# Case Study: A Helical Minibinder Against an S4 Domain

The target is an RNA-binding S4 domain-containing protein from Bacteroidota.

Target sequence: MKTQFPLRKDQEYIHLIQLLKATNMVDNGALAQELVVEGEVKVNGEVEYQKRKKIRKGDKVEIWEEVIEVI

Starting binder sequence: SEKRAINAADLAVFEAYEAVKYKGISDKEEIKNIYNEEFDKQLNDPSAIPIKEFFASKLEKALNSKDPQASIEELEALLDELEKAQ

The predicted pose of the binder on its target:
Amino acid sequence: MKTQFPLRKDQEYIHLIQLLKATNMVDNGALAQELVVEGEVKVNGEVEYQKRKKIRKGDKVEIWEEVIEVI
Amino acid sequence: SEKRAINAADLAVFEAYEAVKYKGISDKEEIKNIYNEEFDKQLNDPSAIPIKEFFASKLEKALNSKDPQASIEELEALLDELEKAQ
């Protein structure tokens, strides 16, 4: 499913693991880290291994059946 | 082990960082409690206490910065240090 996540007006980016927590994809940072390190998360169509990747407006994050569009 | 303690510190410092940066929490005692609770959740082993306290001290130093933005920058530097240690 598609989820839109709006950054705050004063927010240039959000870290990948915080985005996964904020959108309720995971309950905690340890699980978020594990999923990213194991290659379960894509950013803009490519697998992302950096758990603290900076995610900006216009980026799309995919995990399992979920698509998060940051706006 | 040292590696597990460093990973626990990394996750705990990041929870403290989230509290400051994303949740706007400014109370130092609350932030230190967040760190301690997350560290203990990840690794509750007496052999980890030296590493827990080492990074607790670095966290406190970052929180004693001039203003909230300086604290955020010091916390980001601490997270980079922890990433390199892993």

Every structure and every binding outcome described here was computed, not measured at the bench.

Step 1. The binder with Glu76Phe was predicted to match the current lead, here the starting design, which was therefore kept. Position 76 lies on the binder's helix 4, where the glutamate had come only marginally near the target's Tyr13. The phenylalanine lay against the target's Arg52, and its backbone hydrogen-bonded to that same residue. In exchange, binder Leu79 lost its packing on Arg52 and binder Glu83 lost its salt bridge there. The new contacts probably just replaced the old ones, since all of them drew on the same arginine.

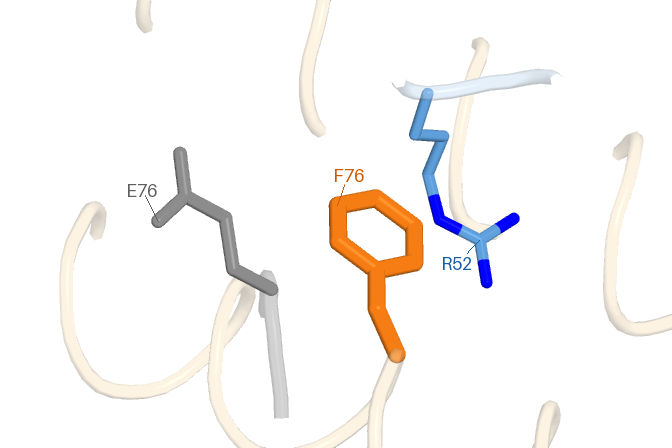
Glu76Phe on the binder, with the old side chain in gray, the new one in orange and the target's Arg52 in blue. Only one of the repeated predictions is pictured each time, with dashes for its possible hydrogen bonds; a bond that most other predictions lack is treated as absent in the text.

Step 2. Applied to the starting design, Phe14Asp was predicted to be strongly beneficial for binding the target, and it became the current lead. Position 14 sits on the binder's helix 1. The phenylalanine had packed on the target's His15, Ile17 and Arg52. The aspartate instead formed a salt bridge with Arg52 and a hydrogen bond to the target's Gln18. Binder Tyr22 lost its hydrogen bonds to His15, yet the predicted gain was large. A likely reason is charge: an acid suits a site beside a target arginine better than a greasy ring does.

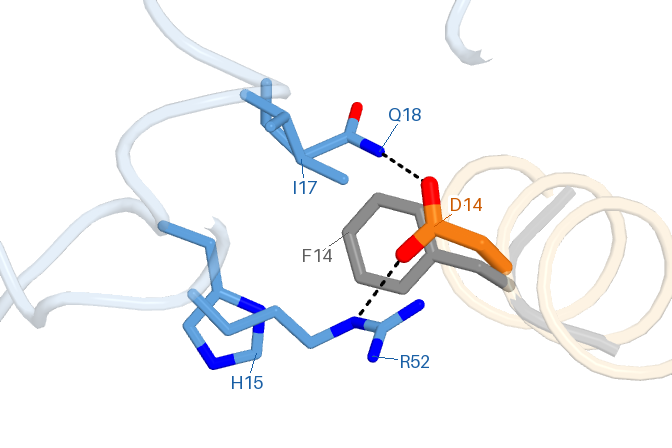
Phe14Asp on the binder, shown with the target's His15, Ile17, Gln18 and Arg52.

Step 3. With Glu76Phe, now tried alongside Asp14, the binder was likely on par with the current lead, by prediction, and the lead did not change. In this context Glu76 hydrogen-bonded to the target's Tyr13 and packed on its His15. Phe76 kept the packing on His15 and added Arg52, while binder Glu73 took over a hydrogen bond to Tyr13. Binder Asp14 exchanged its salt bridge with Arg52 for one with the target's Lys21. As losses and gains were similar in kind, they may have cancelled.

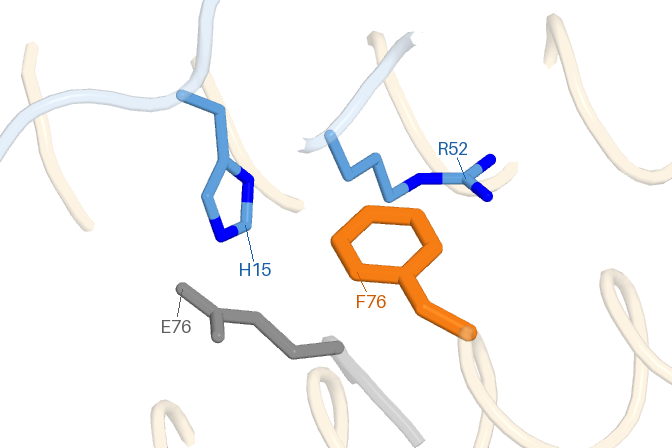
Glu76Phe on the binder carrying Asp14, shown with the target's His15 and Arg52.

Step 4. The effect of Gln42Arg on affinity was expected to be detrimental, so the current lead stayed in place. Residue 42 is on the binder's helix 2, and its glutamine had hardly met the target's Ala30. The arginine packed on Ala30, and binder Asp14 picked up a salt bridge with the target's Lys21. These contacts do not explain the predicted loss. One possibility is that a charged side chain gains little from lying against a small, nonpolar alanine.

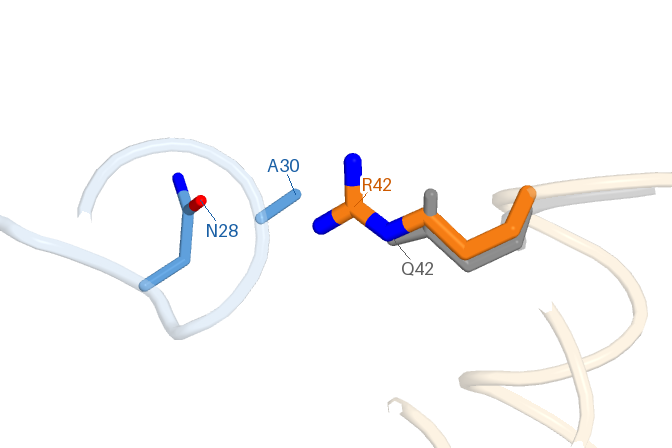
Gln42Arg on the binder, shown with the target's Asn28 and Ala30.

Step 5. The binder with Glu83Tyr was predicted to underperform the current lead by a wide margin, and it was set aside. Glu83, on the binder's helix 4, had formed a salt bridge with the target's Arg52. For the tyrosine variant the modelling gave no reliable placement, so its new contacts cannot be read. The loss of a negative charge facing a basic residue is a plausible contributor.

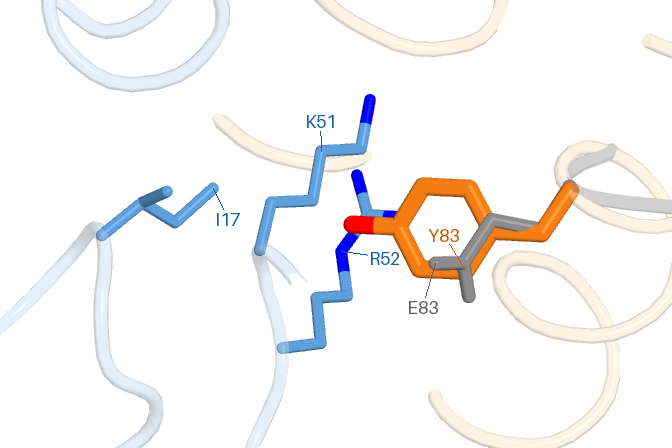
Glu83Tyr on the binder, shown with the target's Ile17, Lys51 and Arg52.

Step 6. Applied to the current lead, Leu79Met was predicted to be neutral for binding the target, and the lead was retained. Position 79 is on the binder's helix 4, and leucine there packed on the target's Arg52. Methionine did the same, with an added hydrogen bond from its backbone to Arg52. Elsewhere, binder Glu83 lost its salt bridge with Arg52, while binder Asp14 gained one with the target's Lys51. Leucine and methionine are both nonpolar and similar in size, which probably accounts for the small effect.

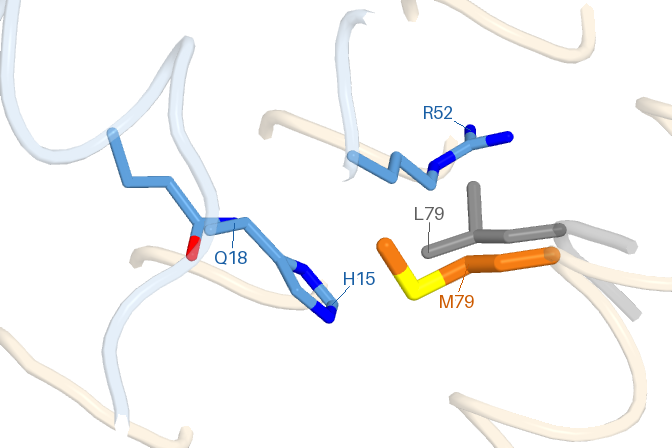
Leu79Met on the binder, shown with the target's His15, Gln18 and Arg52.

Step 7. With Glu83Lys, the binder was likely looser than the current lead, by prediction, and the lead stood. The glutamate's salt bridge with the target's Arg52 disappeared. The lysine hydrogen-bonded to the target's Gln33 but lay close to the target's Lys51, another positive charge. Binder Glu76 also gave up its contacts with the target's Tyr13 and His15 and packed on Arg52 instead. Repulsion between like charges is the likeliest reason for the setback.

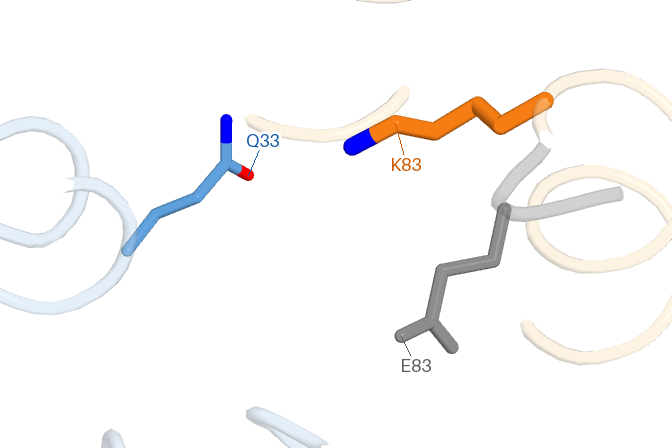
Glu83Lys on the binder, shown with the target's Gln33.

Step 8. The effect of Glu76Asn on affinity was expected to be detrimental, and the current lead was left as it was. Glu76 had hydrogen-bonded to the target's Tyr13 and packed on His15. Asparagine lost both contacts and packed on the target's Arg52. Binder Glu83 moved its salt bridge from Arg52 to Lys51, and binder Asp80 formed one with Arg52. Asparagine is short and uncharged, so it may offer this site neither a useful charge nor much surface.

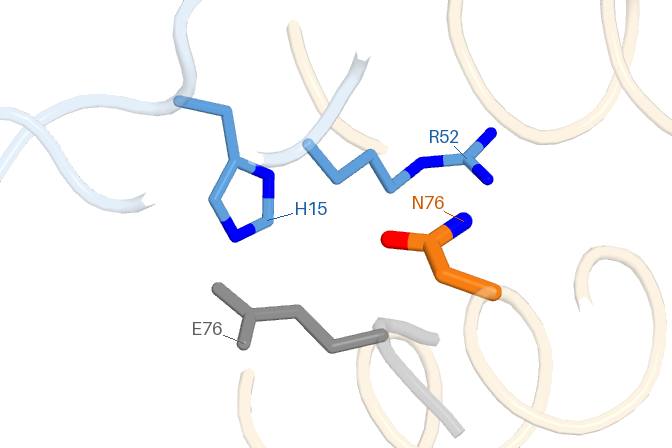
Glu76Asn on the binder, shown with the target's His15 and Arg52.

Step 9. The binder with Tyr22His was predicted to underperform the current lead badly, and it was not carried forward. Tyr22, on the binder's helix 1, had packed on the target's Ile14 and Gln18, while its backbone hydrogen-bonded to the target's Arg8. The histidine variant had no trustworthy predicted pose, so no contacts can be compared. Histidine is smaller and more polar than tyrosine, and may have filled the place beside Ile14 less well.

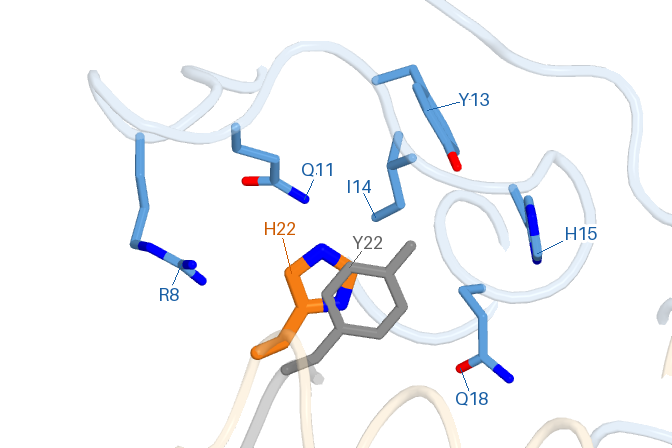
Tyr22His on the binder, shown with the target's Arg8, Gln11, Tyr13, Ile14, His15 and Gln18.

Step 10. Applied to the current lead, Lys21His was predicted to be detrimental for binding the target, and the lead was kept. Position 21 of the binder, on helix 1, touched the target through a backbone hydrogen bond to Arg8. The histidine preserved that bond and added side-chain hydrogen bonds to the target's Arg8 and Gln11. Around it, binder Glu18 lost its packing on the target's Gln18, and binder Glu76 its hydrogen bond to Tyr13. The local contacts look richer, so they do not explain the result; the losses nearby may have mattered more.

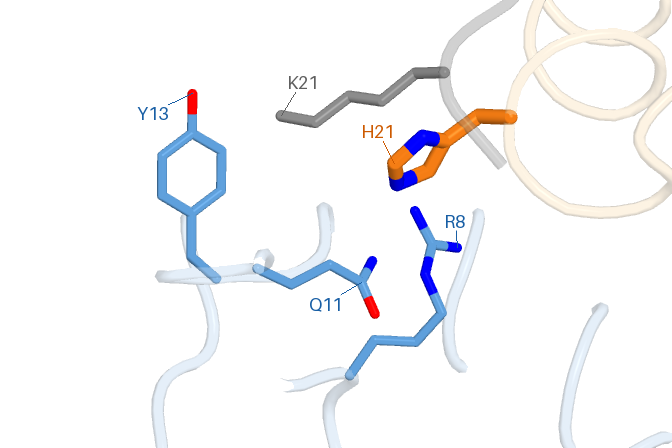
Lys21His on the binder, shown with the target's Arg8, Gln11 and Tyr13.

Step 11. With Asp14Asn, the binder was likely looser than the current lead, by prediction, and the lead remained. Asp14 had held a salt bridge with the target's Arg52 and a hydrogen bond to its Gln18. Asparagine, nearly the same size, managed only a hydrogen bond to Arg52. Because the two side chains differ mainly in charge, the missing negative charge is the probable cause.

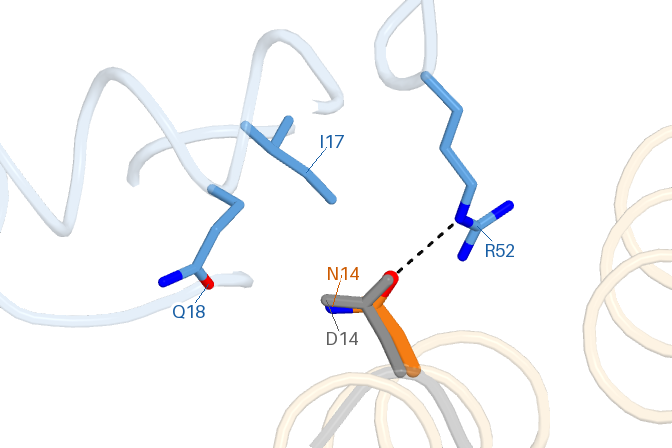
Asp14Asn on the binder, shown with the target's Ile17, Gln18 and Arg52.

Step 12. The effect of Asp14Met on affinity was expected to be strongly detrimental, and the current lead held. Methionine packed on the target's His15, Ile17, Gln18 and Arg52, touching more residues than the aspartate had, but it formed no salt bridge or hydrogen bond. As with the original phenylalanine, nonpolar packing here apparently did not make up for the absent negative charge.

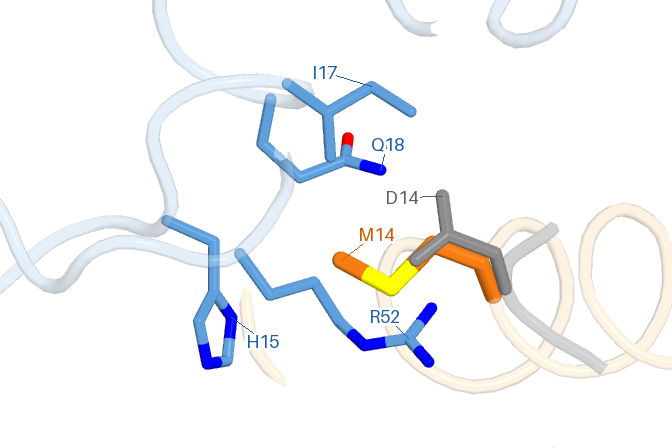
Asp14Met on the binder, shown with the target's His15, Ile17, Gln18 and Arg52.

Step 13. The binder with Lys21Ile was predicted to outbind the current lead, and it was carried forward as the new one. The backbone hydrogen bond from position 21 to the target's Arg8 was unchanged, and the isoleucine side chain made no listed contact of its own. Nearby, binder Asp14 shifted its salt bridge from Arg52 to the target's Lys21, and binder Glu73 replaced Glu76 in hydrogen bonding to Tyr13. The contacts do not clearly explain the gain. Perhaps a nonpolar side chain simply sits more comfortably here than a charged or polar one.

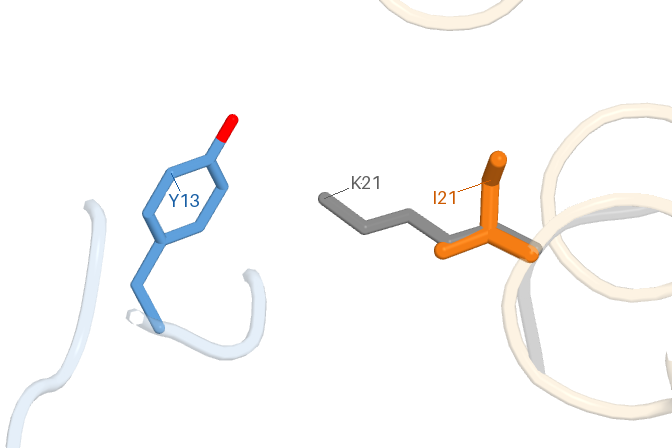
Lys21Ile on the binder, shown with the target's Tyr13.

Step 14. Applied to the current lead, Glu76Arg was predicted to be severely detrimental for binding the target, and the lead was unchanged. With Ile21 in place, Glu76 both packed on the target's Arg52 and formed a salt bridge with it. The arginine variant yielded no dependable pose, so its contacts are unknown. Placing a positive charge where the glutamate had met Arg52 would be expected to cause repulsion.

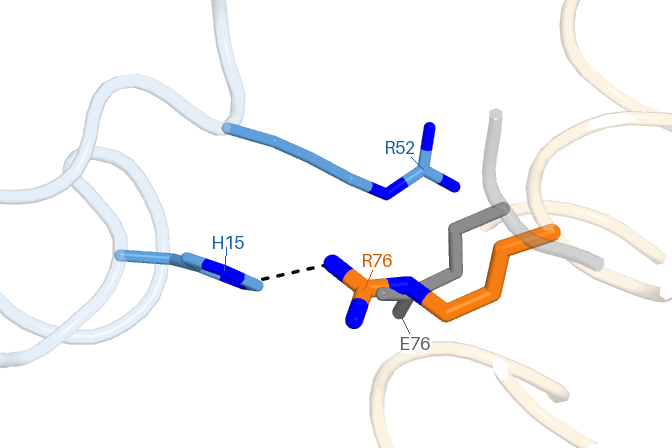
Glu76Arg on the binder, shown with the target's His15 and Arg52.

Step 15. With Glu76Phe, now tried alongside Asp14 and Ile21, the binder was likely tighter than the current lead, by prediction, and it took over as lead. The glutamate's salt bridge with the target's Arg52 was lost, but the phenylalanine packed on both His15 and Arg52. Binder Glu73 added a hydrogen bond to His15, while Tyr22 lost its packing on the target's Gln11. The broad aromatic ring probably made good use of these two side chains. The same mutation had been neutral in two earlier backgrounds, so its value seems to depend on its surroundings.

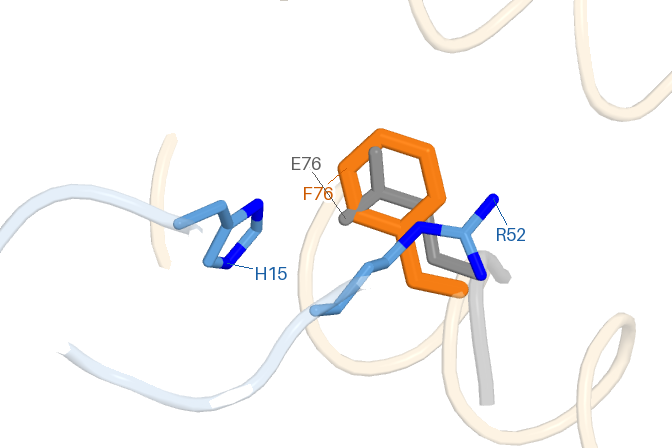
Glu76Phe on the binder carrying Asp14 and Ile21, shown with the target's His15 and Arg52.

Step 16. The effect of Glu18Gly on affinity was expected to be negligible, so the current lead was kept. Glu18, on the binder's helix 1, had packed on the target's Gln18 and formed a salt bridge with its Lys21. Glycine, with no side chain to offer, was left with a faint contact to Gln18. Binder residues Asp14 and Glu15 also paired with the target's Lys21 in the lead, which may be why losing one acid cost so little.

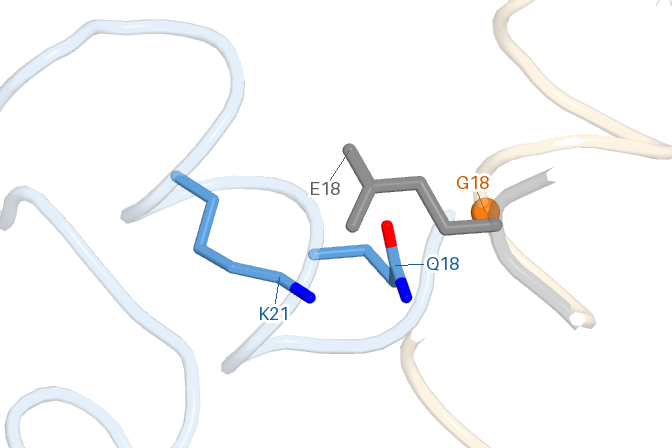
Glu18Gly on the binder, shown with the target's Gln18 and Lys21.

Step 17. The binder with Asp10Thr was predicted to underperform the current lead, which stayed in place. Asp10, on the binder's helix 1, had formed salt bridges with the target's Lys51 and Arg52 and a hydrogen bond to its Gln33. Threonine came only loosely near all three. Binder Asn7 recovered a hydrogen bond to Gln33, and binder Asp14 moved its salt bridge from Lys21 to Arg52. Threonine's lack of charge next to two basic residues is the likely weakness.

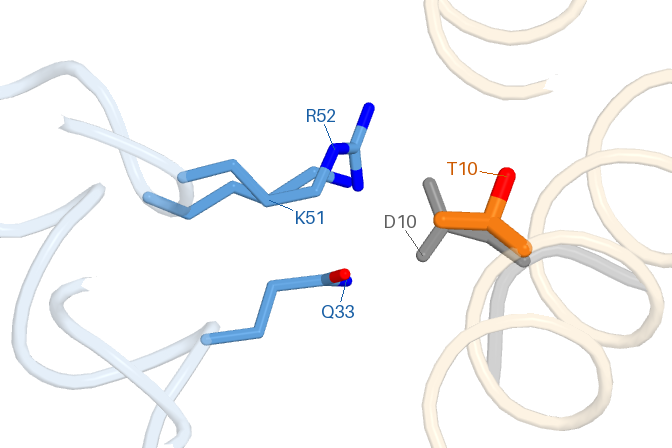
Asp10Thr on the binder, shown with the target's Gln33, Lys51 and Arg52.

The best design overall was the lead from step 15, which combines Phe14Asp, Lys21Ile and Glu76Phe. It was predicted to bind far more tightly than the starting design.

Final binder sequence: SEKRAINAADLAVDEAYEAVIYKGISDKEEIKNIYNEEFDKQLNDPSAIPIKEFFASKLEKALNSKDPQASIEELFALLDELEKAQ

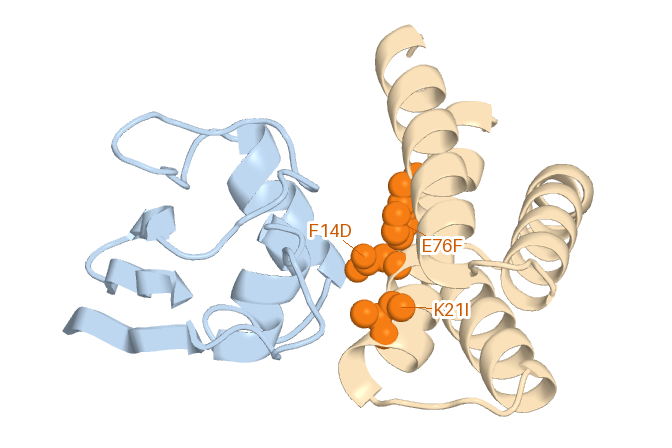
The whole final complex, with the target in pale blue, the binder in pale orange and the side chains that differ from the start as orange spheres.

What this target wants from a binder, as far as the predictions go, is acidity in the right places. Its Lys21, Lys51 and Arg52 favor negative charges on the facing helices. Position 14 shows this most clearly: aspartate was favored over phenylalanine, asparagine and methionine. Position 10 also favored aspartate over threonine, and position 83 favored glutamate over tyrosine and lysine. Not every acid counted equally, since Glu18 could become glycine with little predicted change.

Nonpolar and aromatic side chains have narrower roles. Tyrosine was favored over histidine at position 22, beside the target's Ile14. Position 79 accepted either leucine or methionine against Arg52. Isoleucine was favored over lysine and histidine at position 21, for reasons the contacts leave open. Phenylalanine at position 76, near His15 and Arg52, was favored only once Asp14 and Ile21 were both present, so it is best judged in that setting; asparagine and arginine fared poorly there in the backgrounds where they were tried.

The predictions advise against adding positive charge near Lys51 and Arg52, and against trading the acid at position 14 for nonpolar packing. They also warn against counting contacts alone: Lys21His and Gln42Arg each gained contacts at the mutated position and were still predicted to bind less well.